# Fitting a helical minibinder to GreA

How can a small helical protein grip a surface that mixes exposed hydrophobic side chains with charged ones? On transcription elongation factor GreA, this site combines strands bearing arginine, valine and tyrosine with loops bearing aspartate, proline and valine. A binder must cover the greasy patches without depriving polar groups of partners.

The target sequence is: MVKQVVLTKEGLEKLENELEELKSVKRKEVAEKIKVALSFGDLSENSEYDEAKNEQAIIEARIADIEVLLKNVRVLDESELSSENVHIGSKVELRVVNPETGSSRVVNYRMVGSNEADPVNGCISDESAVGKAILDHGIGDKVTVEVPAGVMEYEILAISK

The starting minibinder is: PTEFQRLQEEVERGRRFSPEEIFLRLRDADREGREQVRFLYEAGELEEALRRVYRGPRREAREVYRLLEEDLRSQ

Here is the predicted structure of the unmutated complex.
């Protein structure tokens, strides 16, 4: 089963732009480099030809990789960033309670993919302990999360986009 | 911004800090900065946050974590 890749609109646009540049610019540039290298006449020791063929292979491999990825992509749109359930792209307001002490606080996070995690600035990964626990939950849901500090209870107070 | 945010921004601009420097800056932060460290610890995010500011051996990063954990628990 081919794994679905979830991207933001911006991430998809970047990949589509890269694919277009590879297909319409880079592929043609390397074909011209090969043509010029062939015009020198002696192919047995032609390092420019060898280099251009290697570049061509890299370009074609990248094109193939992006085309496969794009066939399996799911793009988050504005309606899927709704306030109903937590997903990548959601802003969430959580109440964090330590049930041993009764202490609580309110935190605001943005759910992001693991490559975008930045806890100091409030961006938590969907693969983190907290992120996994709240994913797909709605307002009012309470989840229990085991973290190094102990067991904490998280209540989802608000979800927005 | 908090001391942790400033530290991360400096590292992103190419600055490098020893484990001791990182620990001391976070321990000696103002109230807002110290609350953020406790907050990250209680959320289970402190270790990940430290990895973004210290690029050296994992053992040394865990030592900073341990020292901060010890400091937080002594309060």

All structures and binding outcomes here are computed, not measured. Each step makes one or more swaps in the incumbent, the best design so far, and is judged against it. Swaps are always in the binder, and any residue numbered above 75 is the target's.

At the start, binder helix 3 runs from the target's Val120 loop past Arg105 and Val107 to Ala149 and Met152. Helices 1 and 4 meet the loop from Ala117 to Asn121.

## The strand face and its neighboring loops

Does F39E help or harm predicted binding? It helps greatly, and the variant becomes the incumbent. On binder helix 3, Phe39 lies against target Arg105 and Val107, with a backbone hydrogen bond to Arg105. Glu39 keeps the Val107 contact and hydrogen-bonds to Tyr109. Glutamate plausibly suits this spot because its carbon stem covers the valine while its tip reaches the tyrosine.

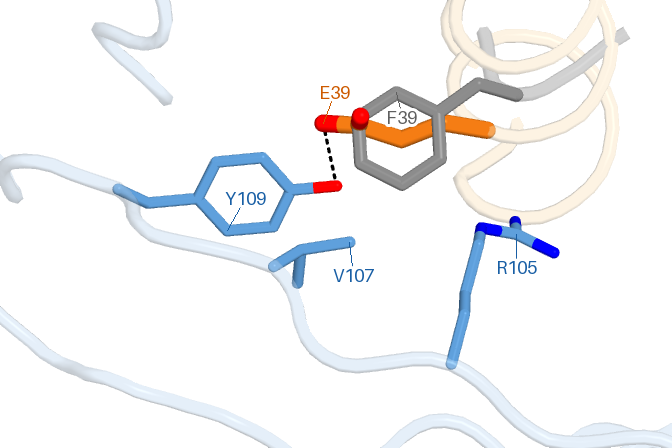
F39E beside Arg105, Val107 and Tyr109, with the old side chain gray, the new one orange and target residues blue. Each close-up shows one of several predicted models, with close polar atoms joined by dashes; the text goes by what most predictions agree on, which may be fewer bonds.

What does A43E do to predicted affinity? It lowers it sharply. Ala43, on helix 3, only grazes target Tyr109, Val130, Val147 and Tyr154. Glu43 forms a salt bridge with Arg105 and hydrogen-bonds to Tyr109, but Glu39 loses both Tyr109 and Val107. The new acid seems to compete with its neighbor while bringing charge into largely hydrophobic surroundings.

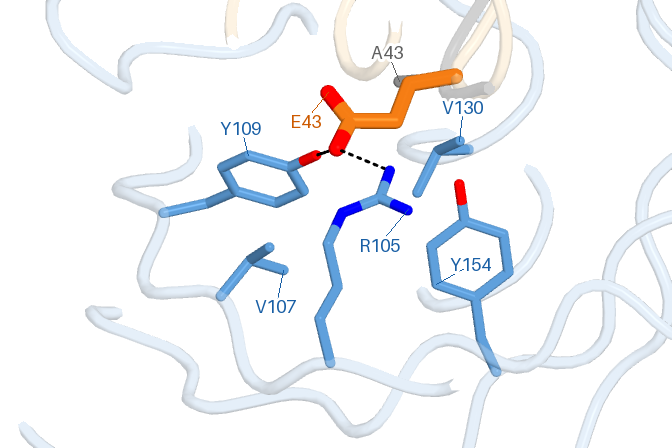
A43E with target Arg105, Val107, Tyr109, Val130 and Tyr154.

Would Q8H/R38Y hurt how the binder sticks? Yes, it is predicted to hurt badly. Gln8, on helix 1, hydrogen-bonds to target Asp118 and rests on Val120, whereas His8 keeps neither contact. On helix 3, Arg38 skims Arg105 and Tyr38 merely skims Asn98. Glu39 also loses its Tyr109 bond. These losses may explain the drop, but neither swap can be singled out.

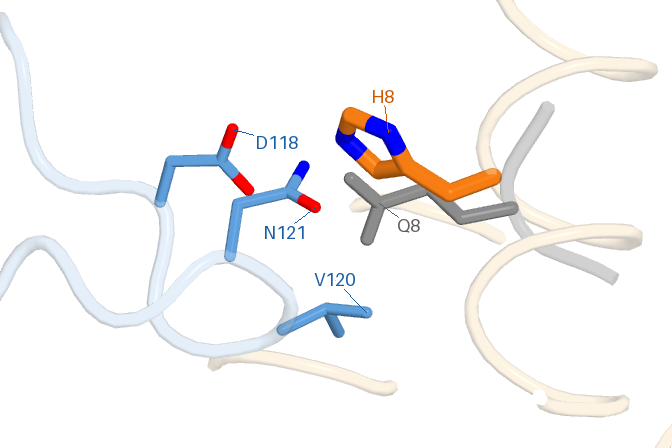
Q8H near target Asp118, Val120 and Asn121.

How is modelled binding affected by E39K/R52W? Very negatively. Glu39 holds target Val107 and Tyr109, and Arg52, on helix 4, hydrogen-bonds to the Ala117 backbone. The variant has no reliable docked arrangement, so its contacts are unknown. Lysine near Arg105 could be repelled, and tryptophan lacks arginine's flexible reach, but both ideas are conjecture.

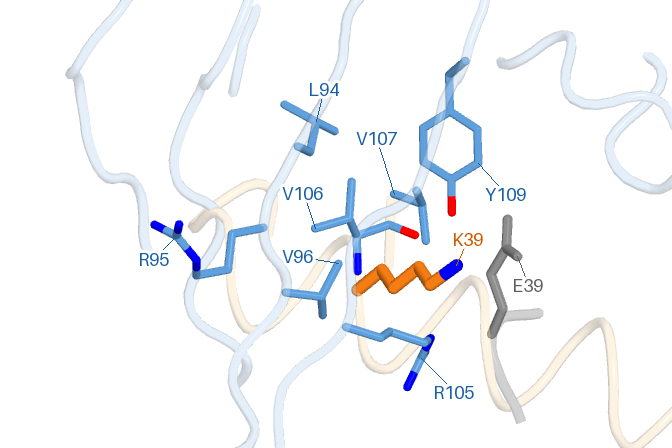
E39K, with the variant laid onto the earlier design's pose, near target Arg105, Val107 and Tyr109.

Would one expect E39D/G44M to bind less well than the incumbent? Yes, much weaker binding is expected. The shorter Asp39 pairs with target Arg105, giving up Val107 and Tyr109. Gly44, in the loop after helix 3, hardly meets the target, while Met44 presses on Ala129, Val147 and Pro148. Binder Gln8 and Leu40 come off Val120, so the added bulk may shift the binder, though the shortened acid could equally be responsible.

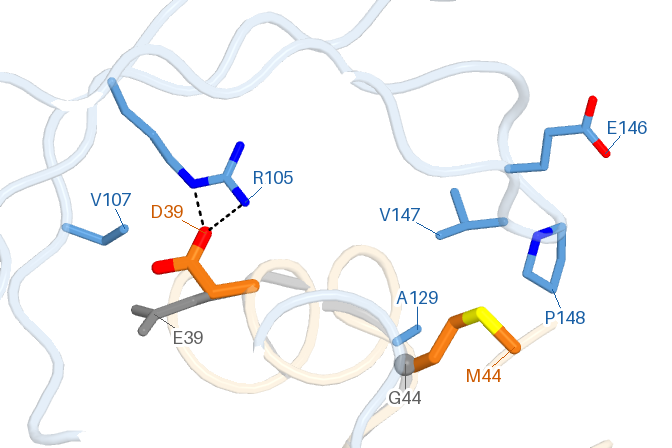
E39D/G44M, with the old binder laid onto the new pose, near target Arg105, Val107, Ala129, Val147 and Pro148.

## Around Pro148 and the flank of helix 3

Does Y41D/Y65V help or harm in the prediction? It harms, though less severely. Tyr41, on helix 3, covers target Ala149, which Asp41 only brushes. Tyr65, on helix 5, lightly touches Pro148, and Val65 makes no lasting contact. Removing both rings probably leaves this nonpolar loop poorly covered.

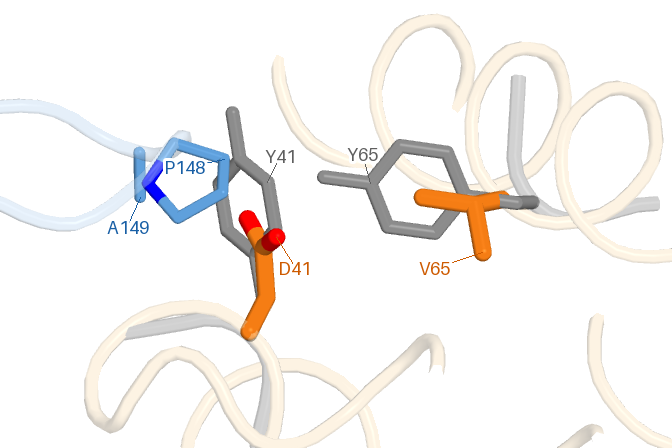
Y41D/Y65V beside target Pro148 and Ala149.

What does E63R/Y65F do to computed affinity? It raises it, and both swaps are carried forward. Position 63, on helix 5, has no steady contact as either residue. Phe65 settles onto target Pro148, which tyrosine only grazed, and binder Tyr41 joins it there. Aromatic rings stack well on proline, a plausible reason for the gain, although the charge reversal at 63 may contribute.

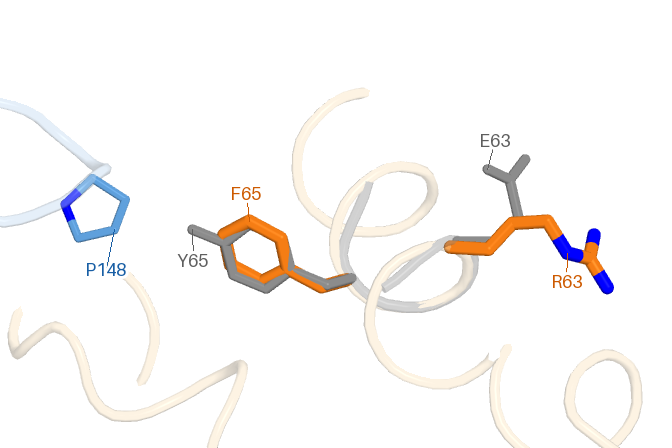
E63R/Y65F, with the old binder laid onto the new pose, near target Pro148.

Would E35F hurt the binder's hold? Yes, a large loss is predicted. Neither Glu35 nor Phe35, on helix 3, touches the target consistently, so the contacts do not explain it. Removing a negative charge in the neighborhood of target Arg105 is one possibility.

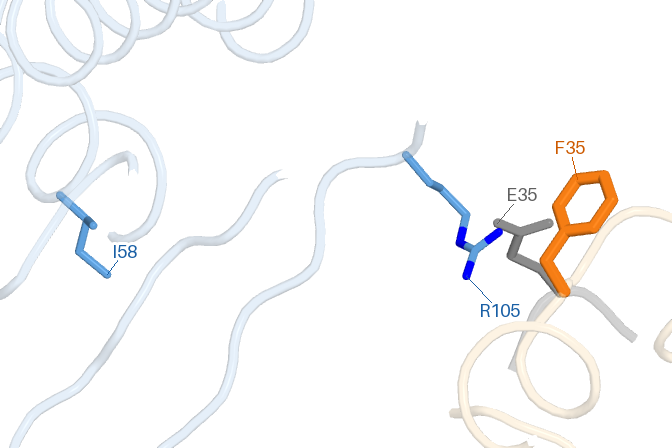
E35F with target Ile58 and Arg105.

## The Val120 loop and helices 3 and 4

How is predicted binding affected by L24R/Q36H? Positively, and this variant becomes the incumbent. Position 24, on helix 2, makes no steady contact before or after. On helix 3, His36 preserves Gln36's hydrogen bond to the target Val120 backbone and also lies against that valine. A ring that both bonds and covers seems well suited here, but its effect is not separated from that of Arg24.

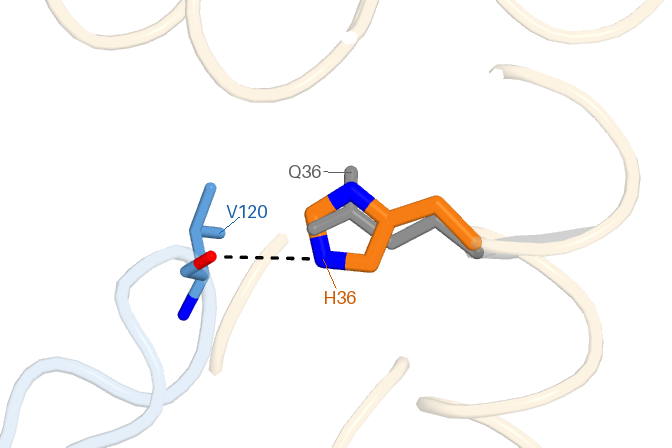
Q36H, with the old binder laid onto the new pose, at target Val120.

Would one expect A43G/E45R to bind less well than the incumbent? Yes, far weaker binding is expected. Gly43 removes a methyl group near target Val130 and Tyr154 and may loosen helix 3. On helix 4, Glu45 rests on Pro119 and hydrogen-bonds to Ser128. Arg45 instead bonds to Tyr109 and the Pro119 backbone and reaches Ile124. Meanwhile Glu39 loses Tyr109 and Leu40 leaves Val120, so the new contacts may come at the expense of more useful ones.

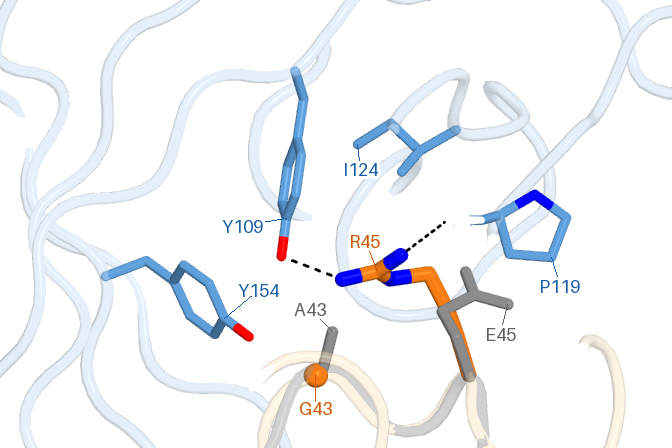
A43G/E45R, with the old binder laid onto the new pose, near target Tyr109, Pro119, Ile124 and Tyr154.

Does E39W/A49D help or harm modelled binding? It harms it greatly. Trp39 retains target Val107 but drops Glu39's Tyr109 bond and the contact with Arg105 that it has in this incumbent. On helix 4, Ala49 just reaches Val120, while Asp49 sits against Pro119 and Val120. Either the lost bond or a carboxylate pressed onto nonpolar residues could be costly.

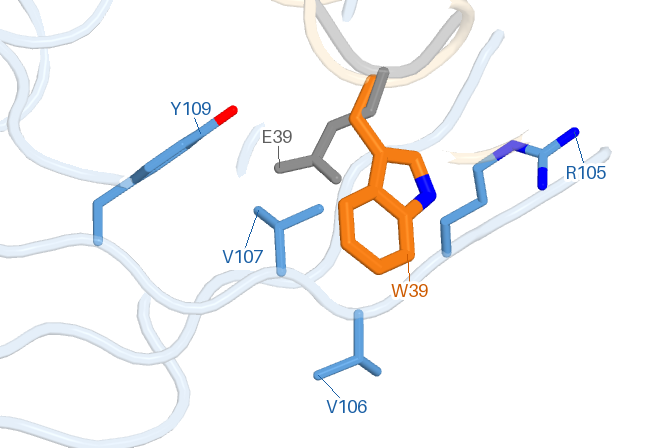
E39W beside target Arg105, Val107 and Tyr109.

What does A49V/R73G do to predicted affinity? It leaves it about unchanged, and the incumbent stays. Val49 adds hydrophobic contact with target Pro119 and Val120, though binder Arg52 comes off Pro119. Gly73, on helix 5, forfeits Arg73's hydrogen bond to the Pro148 backbone. Gains and losses may cancel, or both swaps may matter little.

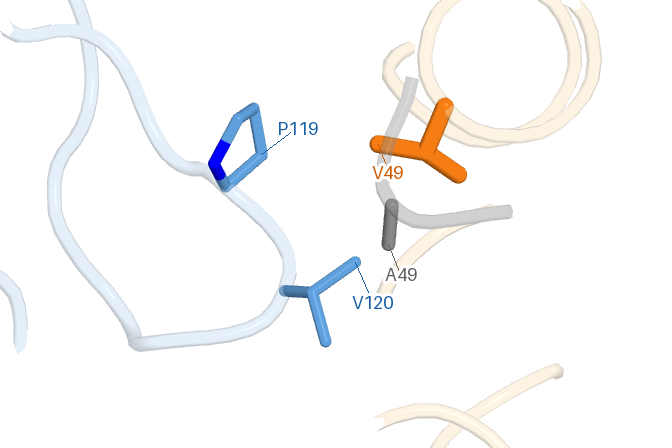
A49V next to target Pro119 and Val120.

## Along Arg105 and Tyr109

Would E39A/A43E hurt how the binder sticks? Yes, it is predicted to hurt a great deal. Ala39 keeps only a backbone hydrogen bond to target Arg105, while Glu43 pairs with Arg105 and takes over Tyr109. Binder Glu42 loses its backbone bond to Tyr154. With no acid at 39 to compete with, Glu43 still appears in a much weaker design, suggesting that these contacts cannot simply be supplied from another position.

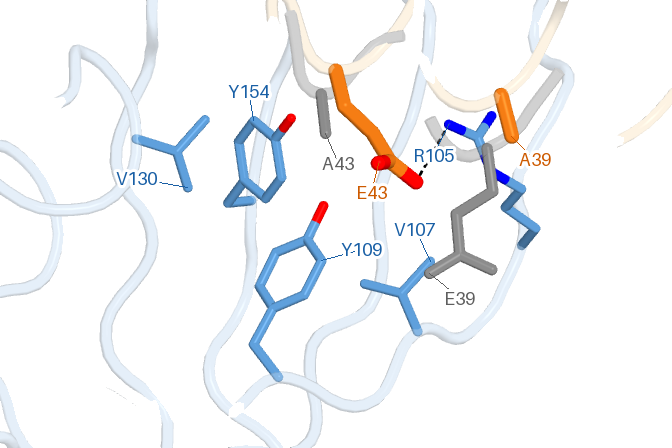
E39A/A43E with target Arg105, Val107, Tyr109, Val130 and Tyr154.

How is computed binding affected by E42W/A43W? Very negatively. Glu42, on helix 3, forms a salt bridge with target Arg105, lies on Met152 and makes a backbone bond to Tyr154, while Ala43 makes only light contact. No dependable placement emerges for the variant. Adjacent tryptophans are probably too bulky here, and the salt bridge is no longer possible.

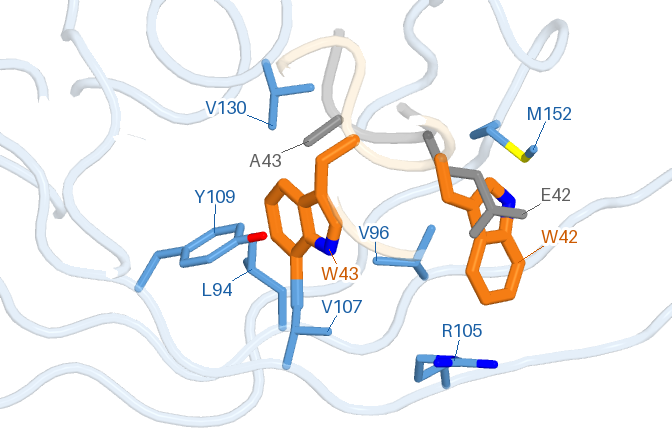
E42W/A43W near target Arg105, Val107, Tyr109, Val130 and Met152.

Would one expect E12K/E42K to bind less well than the incumbent? Yes, much weaker binding is expected. Position 12, on helix 1, lacks steady contact either way. Lys42 loses Glu42's hold on target Arg105, Met152 and Tyr154. Glu39 now pairs with Arg105 and abandons Val107 and Tyr109. This suggests that an acid at 42 satisfies the arginine and frees Glu39, although Lys12 may share the blame.

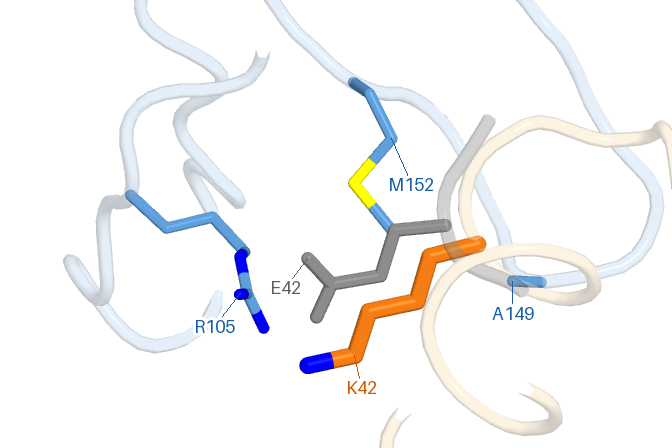
E42K beside target Arg105, Ala149 and Met152.

Does E39Y/E45Y help or harm predicted binding? It harms it severely. Tyr39 resembles the original phenylalanine, leaning on target Arg105 with a backbone bond, and it misses Val107 and Tyr109. Tyr45 keeps Glu45's Pro119 and Ser128 contacts and adds Ile124. Position 39 is the likelier culprit, given the first step, but the two swaps are not tested apart.

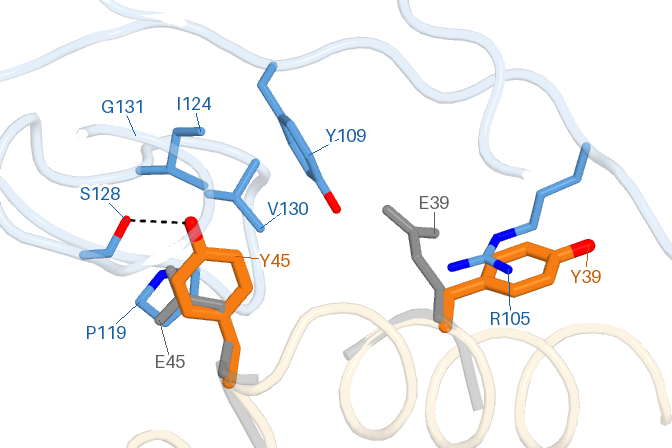
E39Y/E45Y with target Arg105, Tyr109, Pro119, Ile124 and Ser128.

## Helix 1 and the loop after helix 3

What does Q5M/G44I do to modelled affinity? It lowers it sharply. On helix 1, Met5 keeps Gln5's contact with target Val120 but loses the hydrogen bond to Asn121. Ile44 reaches Ala129 and Val147, while binder Tyr41 leaves Ala149 and Phe65 leaves Pro148. As with methionine, bulk at 44 may unseat contacts elsewhere, and the missing bond could add to the cost.

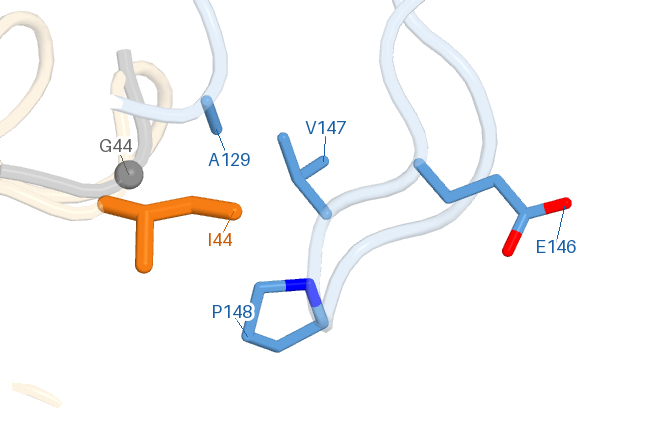
G44I near target Ala129, Val147 and Pro148.

Would Q8Y hurt the binder's hold? Yes, a clear loss is predicted. Tyr8 lies against target Asp118 and Val120 but lacks Gln8's hydrogen bond to Asp118. Binder Leu40 and Arg52 also lose packing on this loop. Histidine lost the same bond, so a flexible amide seems to serve better here than a ring.

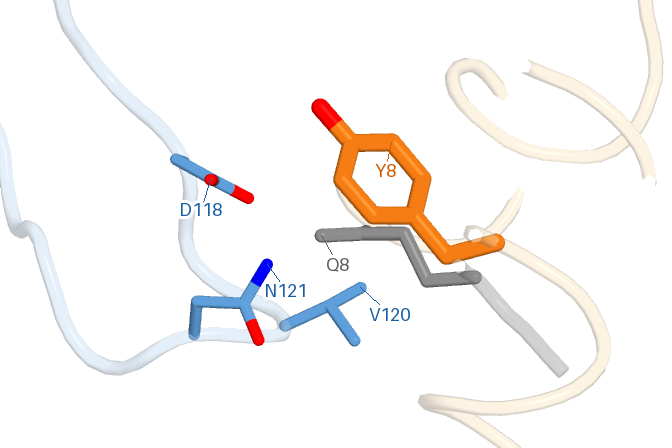
Q8Y beside target Asp118, Val120 and Asn121.

## The whole interface

The best design overall carries L24R/Q36H/F39E/E63R/Y65F. It is predicted to bind far better than the starting design, with a confidently modelled interface.

Its sequence is: PTEFQRLQEEVERGRRFSPEEIFRRLRDADREGREHVRELYEAGELEEALRRVYRGPRREARRVFRLLEEDLRSQ

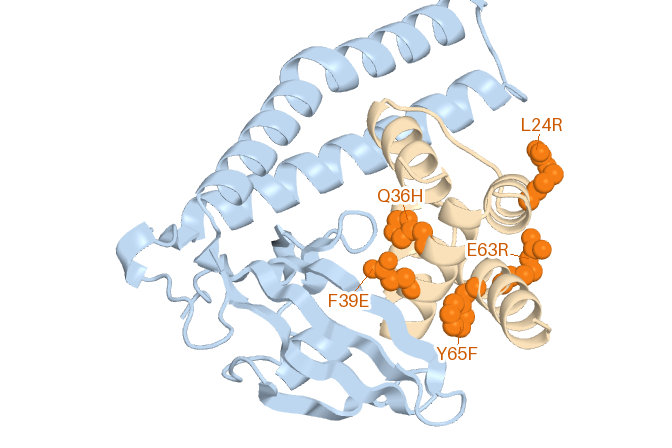
The final complex, with the target pale blue, the binder pale orange and side chains that differ from the start as orange spheres.

On the target's strand face, the predictions favor glutamate at binder position 39, long enough to cover Val107 and bond to Tyr109. This is the only gain traced to a single swap. They also favor acids around Arg105: Glu42 pairs with it, as does Glu35 in the final model.

At the Val120 loop, they favor hydrophobic cover ringed by hydrogen bonds. Binder Phe4 and Leu40 supply cover, Gln5 and Gln8 bond to Asn121 and Asp118, and His36 both covers Val120 and bonds to its backbone. Glu45 and Arg52 rest on Pro119 while bonding to Ser128 and the Ala117 backbone. At target Pro148 and Ala149, the favored design uses the aromatic rings of Tyr41 and Phe65.

The predictions favor keeping Ala43 and Gly44, and avoiding an acid at 43, bulk at 43 or 44, positive charge at 39 or 42, and rings at 8, 35 or 39. Several of these cautions rest on paired swaps and are tentative. Throughout, an added contact tends to bring no predicted benefit when it displaces those already holding the interface.